Target, a BrnT family toxin from the Terrabacteria group (possibly one domain of the protein): MEFDWDDANTEHIARHAVHPEEAEEAVTDPDRVGAPAYHAQNGERRQAITGQTEDGRLLTVILTRRDDLLRVITARDASESERRAYRR

Starting binder, a nanobody of 118 residues, numbered sequentially along the chain: QVQLVEYGGGSVQAGGYLRLSCVASGSNFSLLNMGWYRQAPGKERELVASISSGGYTYYADSVKGRFTISRDNAKNTVYLQMNSLKPEDTAVYYCAANGLDDIDNLYWGQGTQVTVSS

Computed backbone of the complex, before any changes:
């Protein structure tokens, strides 16, 4: 699984104190939960994944697929409802 | 609607220290992700440090080990402790905030000048 990182998305998730490594860990968490795919205003297909980092931080990561790479659109701490969904 | 006011800017000699504070009003502070940005003359504004509502932190490589971000939710305040200051830290420092689900909507303070002379 390969990710598409550049300065733009790396700096965007830094607003939420999230490092690229943490976002990747959450996305690859075997116990991750996902929401159905949806379309952004520009028509881009996006998916939300809630997963746990190696240090136990729960993140929600918004992704899109570009070619054969996963691009993180944003990543932030999971909301209370997203945490409940993860713990089911 | 969040209003942010920065305090603590000023002039110091290289090797000195300053502590910036940013007081937030108009929203539930404990739910905000807070950050400090800076902009030097002729340069683009850059993120210096951020702290999530859950207390996780991020630091730009240029300030790691010298700057510390912290928050006090009882006082609706985020701090930036700046140690071992260098002339290249000279900039206007801006406080910024956004919520967990409001990723495109940053609120900005007016900025406070930090000047580090050699």
């Amino acid at each position: 699984m390969e990710f598409d990182w550049d300065d733009a998305n790396t700096e965007h998730i830094a607003r939420h104190a999230v490092h690229p490594e943490e976002a990747e860990e959450a996305v690859t968490d075997p116990d991750r939960v996902g929401a159905p795919a949806y379309h952004a205003q520009n028509g881009e297909r996006r998916q939300a994944i809630t997963g746990q980092t190696e240090d136990g931080r729960l993140l929600t990561v918004i992704l899109t697929r570009r070619d054969d790479l996963l691009r993180v659109i944003t990543a932030r701490d999971a909301s209370e409802s997203e945490r409940r969904a993860y713990r089911r | 609607q969040v209003q942010l006011v920065e305090y603590g800017g000023g002039s110091v000699q290289a090797g000195g220290y300053l502590r910036l504070s940013c007081v937030a009003s108009g929203s539930n502070f404990s739910l905000l992700n807070m950050g400090w940005y800076r902009q030097a003359p002729g340069k683009e504004r850059e993120l210096v440090a951020s702290i999530s509502s859950g207390g996780y932190t991020y630091y730009a490589d240029s300030v790691k080990g010298r700057f510390t971000i912290s928050r006090d939710n009882a006082k609706n305040t985020v701090y930036l402790q700046m140690n071992s200051l260098k002339p290249e830290d000279t900039a206007v420092y801006y406080c910024a905030a956004n919520g967990l689900d409001d990723i495109d909507n940053l609120y900005w303070g007016q900025g406070t000048q930090v000047t580090v002379s050699s």

The site on the target comprised helical residues Ala14, Arg15 and His16, the loop from Ala17 to His19, strand residues Arg57, Thr74, Arg76 and Asp77, and Ser79 in another loop. All structures and effects on binding described here were computed, so they are plausible estimates and not measurements.

In the starting design, CDR1 residue Asn33 hydrogen-bonded to the target's His16, and framework residue Leu47 lay against Ala14. From CDR2, Ser50 bonded to the Ala14 backbone and Ser52 to Asp77, while Tyr56 rested on Arg57 and Tyr58 covered Ala14, Ala17 and His19. From CDR3, the Leu100 backbone bonded to Arg76, and Leu106 leaned on Arg15. Each round edited the template, meaning the best design up to that point.

Round 1 tried I103D in CDR3. The variant was a keeper, predicted to bind the target far better, and became the template. Ile103 had only grazed the target's His12, and Asp103 made no lasting contact, so direct interactions did not explain the gain. Replacing a largely unburied hydrophobic side chain with a charged one may have helped the loop settle against the target.

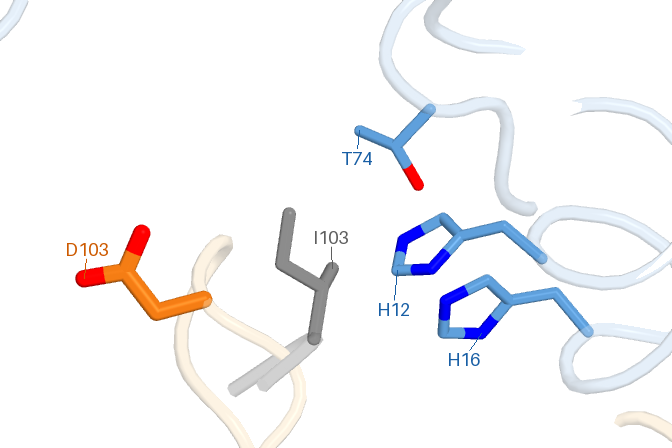
I103D near target His12, His16 and Thr74, with the old side chain gray, the new one orange and target residues blue. Throughout, dashed lines are the polar contacts of just the one model drawn; the text follows the consensus of the predictions, so the two can differ.

Round 2 tried S50D in CDR2. This form was predicted to perform worse than the template. Ser50 had hydrogen-bonded to the backbone of the target's Ala14 and Ala17. With Asp50 the binder adopted a different pose, in which that residue touched and bonded to Ser81 instead. A small hydroxyl probably fitted against the original stretch of backbone where a larger, charged carboxylate could not.

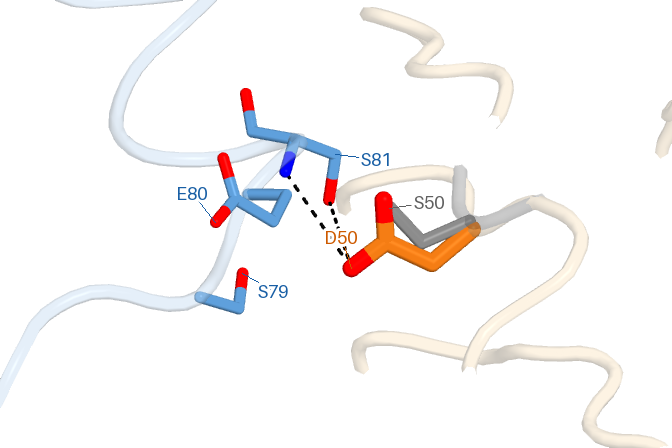
S50D with target Ser79, Glu80 and Ser81, the old binder laid onto the new pose.

In round 3, I51G+D104S left the modelled grip on the target about the same, and the template stayed. Position 51 in CDR2 only brushed the target's Ala17 either way. In CDR3, Asp104 had hydrogen-bonded to His12, His16 and Thr74, lain against both histidines and bonded to Arg15 through its backbone. Ser104 kept none of this, but the binder's Asp103 picked up His12 and Thr74. The neighbouring carboxylate apparently covered for the missing one.

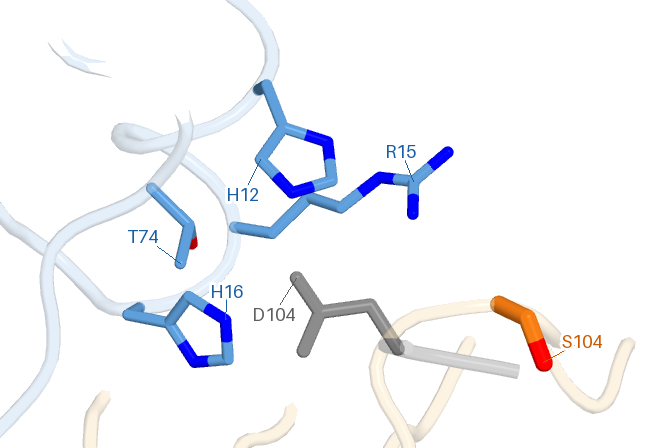
D104S with target His12, Arg15, His16 and Thr74.

Round 4 combined N33L+D102W, in CDR1 and CDR3. The variant was dropped, with far worse predicted binding. Asn33 had hydrogen-bonded to the target's His16, and Asp102 had formed a salt bridge with Arg76. The variant could not be placed reliably, so its contacts were unknown. Swapping two polar partners for hydrophobic side chains was a plausible cause, though the blame could not be divided.

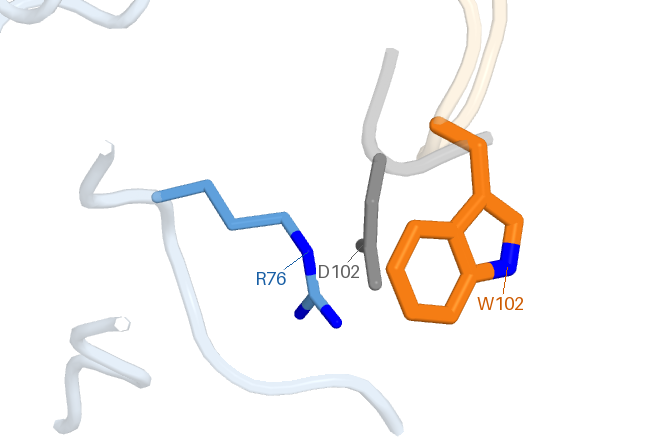
D102W with target Arg76.

Round 5 tested G54Y+L106Y, which was computed to perform on a par with the template and was not kept. In CDR2, Gly54 had hardly reached the target's Asp77, whereas Tyr54 lay against Asp77 and Arg83 and hydrogen-bonded to the latter. In CDR3, Tyr106 preserved the leucine's contact with Arg15 and added a hydrogen bond. The extra contacts brought no net benefit, perhaps because exposed hydrogen bonds gain little over bonds to water.

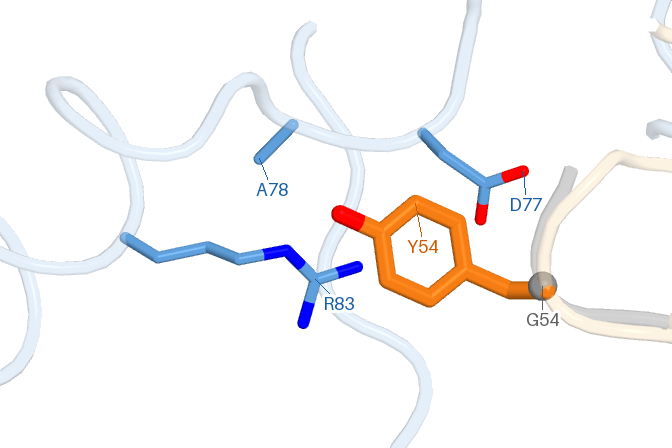
G54Y with target Asp77, Ala78 and Arg83.

In round 6, I51L+D104N weakened the predicted hold on the target. Leu51 lost the isoleucine's faint contact with the target's Ala17, and Asn104 kept none of the aspartate's bonds. The binder's Asp102 came to rest against His16, but Asp103 did not step in as it had in round 3. That missing compensation may have mattered, although a contribution from Leu51 could not be excluded.

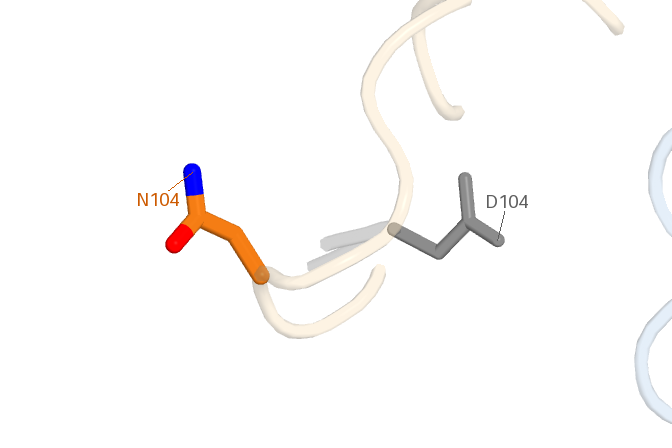
D104N, the old binder laid onto the new pose, with no target residue close enough to be drawn.

Round 7 made the single edit D104L. The variant was predicted to bind worse and was discarded. Leucine cannot accept the side-chain hydrogen bonds that Asp104 had formed with the target's His12, His16 and Thr74, and it found no stable contact of its own. Together, the three replacements at position 104 suggested that this template benefited from a carboxylate at that polar patch, whether supplied by residue 104 or by its neighbour.

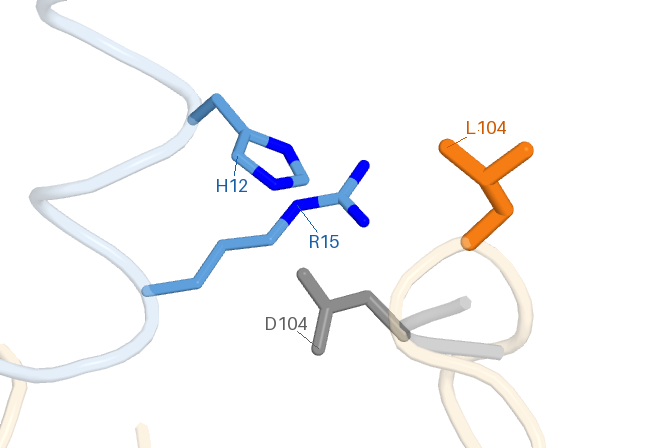
D104L with target His12 and Arg15, the old binder laid onto the new pose.

Round 8 paired N33D+N98F. This form outperformed the template in predicted binding and replaced it. Asp33 retained the hydrogen bond to the target's His16 and also fitted snugly against it. In CDR3, Phe98 gave up the asparagine's hydrogen bonds to Arg15 and lay against that residue instead. Elsewhere, the binder's Tyr37 and Ser50 gained contacts with Arg15, and the Gly54 backbone bonded to Asp77. Carboxylates pair well with histidine, and aromatic rings with arginine, so either edit could have helped.

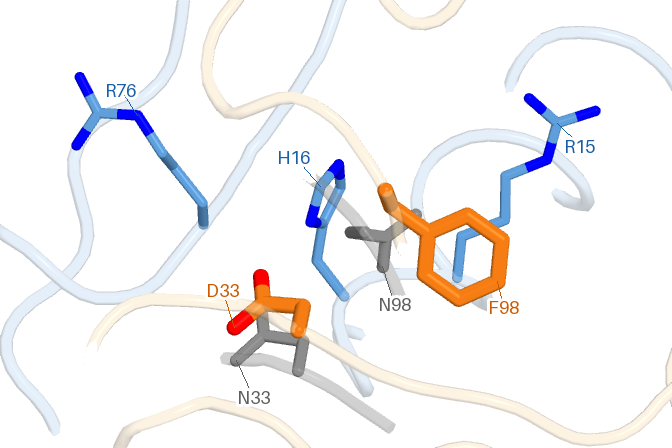
N33D+N98F with target Arg15, His16 and Arg76.

In round 9, D101Y+L106E, both in CDR3, tightened the modelled binding, and the variant became the template. Asp101 had formed a salt bridge with the target's Arg76, and Tyr101 lay against that arginine instead. Leu106, by then only skimming Arg15, gave way to a glutamate that formed a salt bridge with it. The binder's Tyr37 and Ser50 lost their Arg15 contacts. An ion pair had thus moved from one arginine to the other, leaving each with an aromatic neighbour, but neither edit was tested alone.

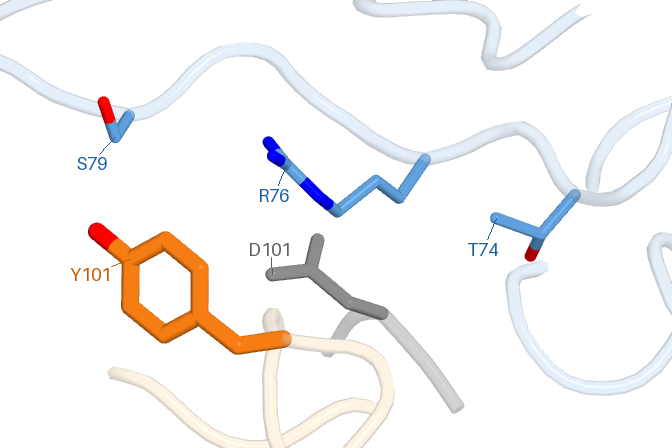
D101Y with target Thr74, Arg76 and Ser79.

Round 10 tried Y56I+Y58R in CDR2. The variant was rejected, its predicted binding far worse. Tyr56 had rested on the target's Arg57, and Tyr58 had spanned Ala14, Ala17 and His19. No trustworthy pose emerged without them. The loss of two broad rings probably removed much of this loop's contact surface, and the added positive charge may have been unwelcome at an arginine-rich site.

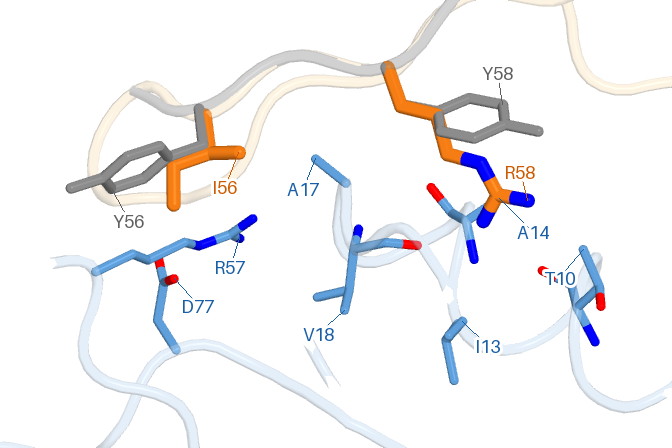
Y56I+Y58R laid onto the earlier design's pose, with target Thr10, Ile13, Ala14, Ala17, Val18, Arg57 and Asp77.

Round 11 tested L100N+D102N in CDR3, which came out level with the template in predicted binding and was not adopted. Asn100 lost the leucine's side-chain contact with the target's Arg76 but kept the backbone hydrogen bond. Asp102, now only marginally in touch with Thr74, became an asparagine with no persistent contact, while the binder's Asp103 gained a bond to His12. Position 100 seemed to work mainly through its backbone.

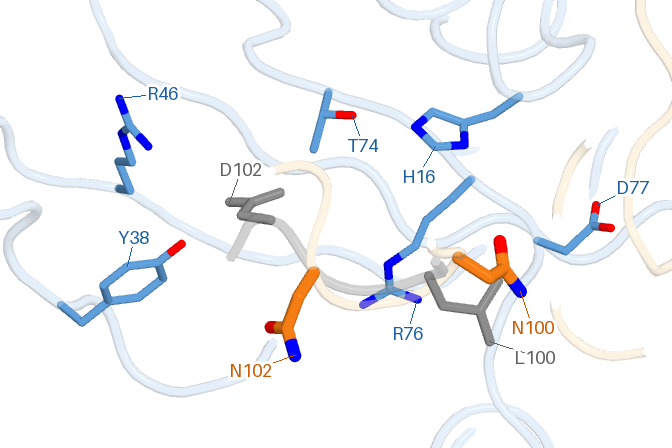
L100N+D102N with target His16, Tyr38, Arg46, Thr74, Arg76 and Asp77.

In round 12, F98L reduced the predicted affinity for the target. Leu98 still touched the target's Arg15 and reached His16 as well, so no partner had been lost. The likelier difference lay in the kind of contact, since a flat aromatic face can interact with an arginine's positive charge in a way that an aliphatic side chain cannot.

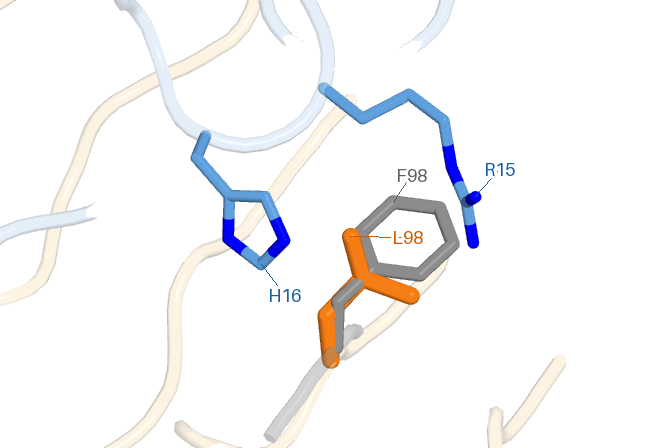
F98L with target Arg15 and His16.

Round 13 tried S52H in CDR2. The variant was set aside, predicted to bind worse. His52 kept the serine's hydrogen bond to the target's Asp77 and also pressed against that residue, but the surrounding interface shifted. The binder's Leu47 gained contacts with Glu11, Asp102 bonded to Thr74, and Asp33 was no longer close to the like-charged Asp77. However, the bonds from Ser50 to Ala17 and from Gly54 to Asp77 disappeared. The larger ring presumably nudged CDR2 out of its close fit.

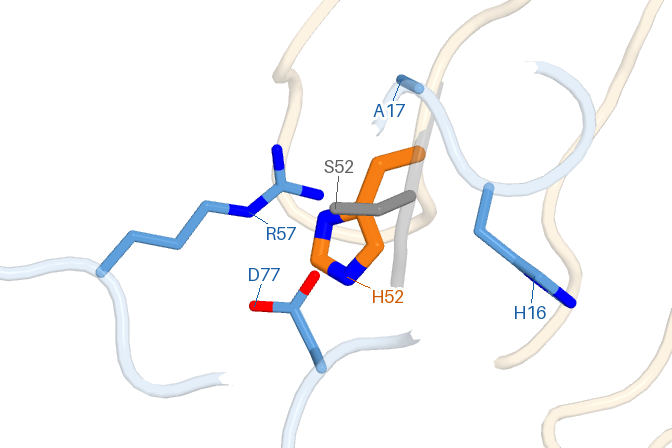
S52H with target His16, Ala17, Arg57 and Asp77.

Round 14 combined S52L+S53H, and this form fell far below the template in predicted binding. Ser52 had bonded to the target's Asp77, which Ser53 only just reached. The variant had no dependable pose from which to read contacts. Leucine at 52 added bulk and removed the hydrogen-bonding group, which fitted a preference for a small polar residue there, although His53 may have shared the responsibility.

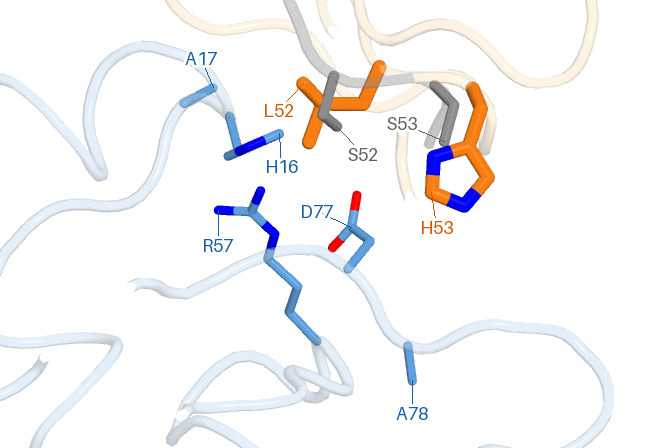
S52L+S53H with target His16, Ala17, Arg57, Asp77 and Ala78.

In round 15, Y56R+F98L made the modelled binding far weaker. Arg56 formed salt bridges with the target's Glu22 and Asp55, but it also lay against Arg57, putting two positive charges together where the tyrosine had been. Leu98 touched Arg15 and His16 as before. Because F98L alone had cost less, Arg56 probably added to the loss despite its new ion pairs.

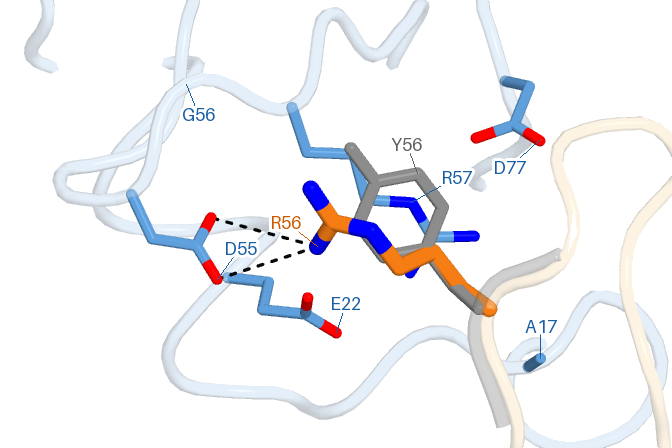
Y56R with target Ala17, Glu22, Asp55, Gly56, Arg57 and Asp77.

Round 16 made the single edit Y56L. The variant was dropped, with weaker predicted binding. Leu56 still met the target's Arg57, but three CDR2 hydrogen bonds were lost: Ser50 to the Ala17 backbone, Ser52 to Asp77, and the Gly54 backbone to Asp77. The tyrosine appeared to steady the whole loop, consistent with the losses in both other variants that replaced it.

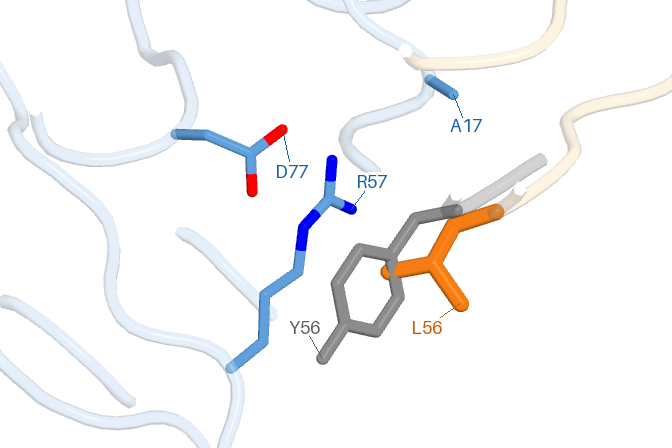
Y56L with target Ala17, Arg57 and Asp77.

The best design overall came from round 9 and carried N33D+N98F+D101Y+I103D+L106E. It was predicted to bind far better than the starting nanobody, with a confidently modelled interface.

Final sequence: QVQLVEYGGGSVQAGGYLRLSCVASGSNFSLLDMGWYRQAPGKERELVASISSGGYTYYADSVKGRFTISRDNAKNTVYLQMNSLKPEDTAVYYCAAFGLYDDDNEYWGQGTQVTVSS

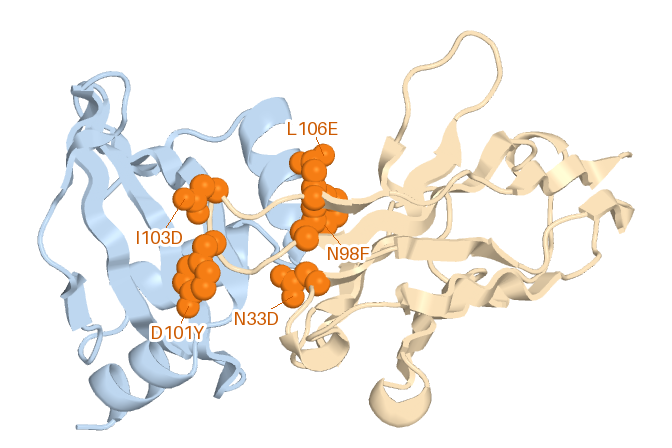
The whole final complex, with the target pale blue, the binder pale orange and side chains differing from the start as orange spheres.

Overall, the predictions favored aromatic side chains against the target's arginines: Phe98 on Arg15, Tyr56 on Arg57 and, less certainly, Tyr101 on Arg76. They also favored acidic partners, with Glu106 at Arg15 and Asp33 at His16, though both arrived in paired edits and Asp33 sat close to the target's Asp77. In CDR3, aspartate was preferred to isoleucine at 103. Asp104 was worth keeping in the earlier template, although it was not among the final contacts.

The rest of the modelled interface relied on Leu47 and Tyr58 covering the surface around Ala14, the backbone at 100 bonding to Arg76, and small CDR2 residues, with Ser50 bonding to the Ala14 and Ala17 backbone and Ser52 and Gly54 to Asp77. The predictions argued against larger side chains at 50 and 52, leucine at 56, 98 or 104, arginine facing Arg57, and replacing both polar residues at 33 and 102 with hydrophobic ones.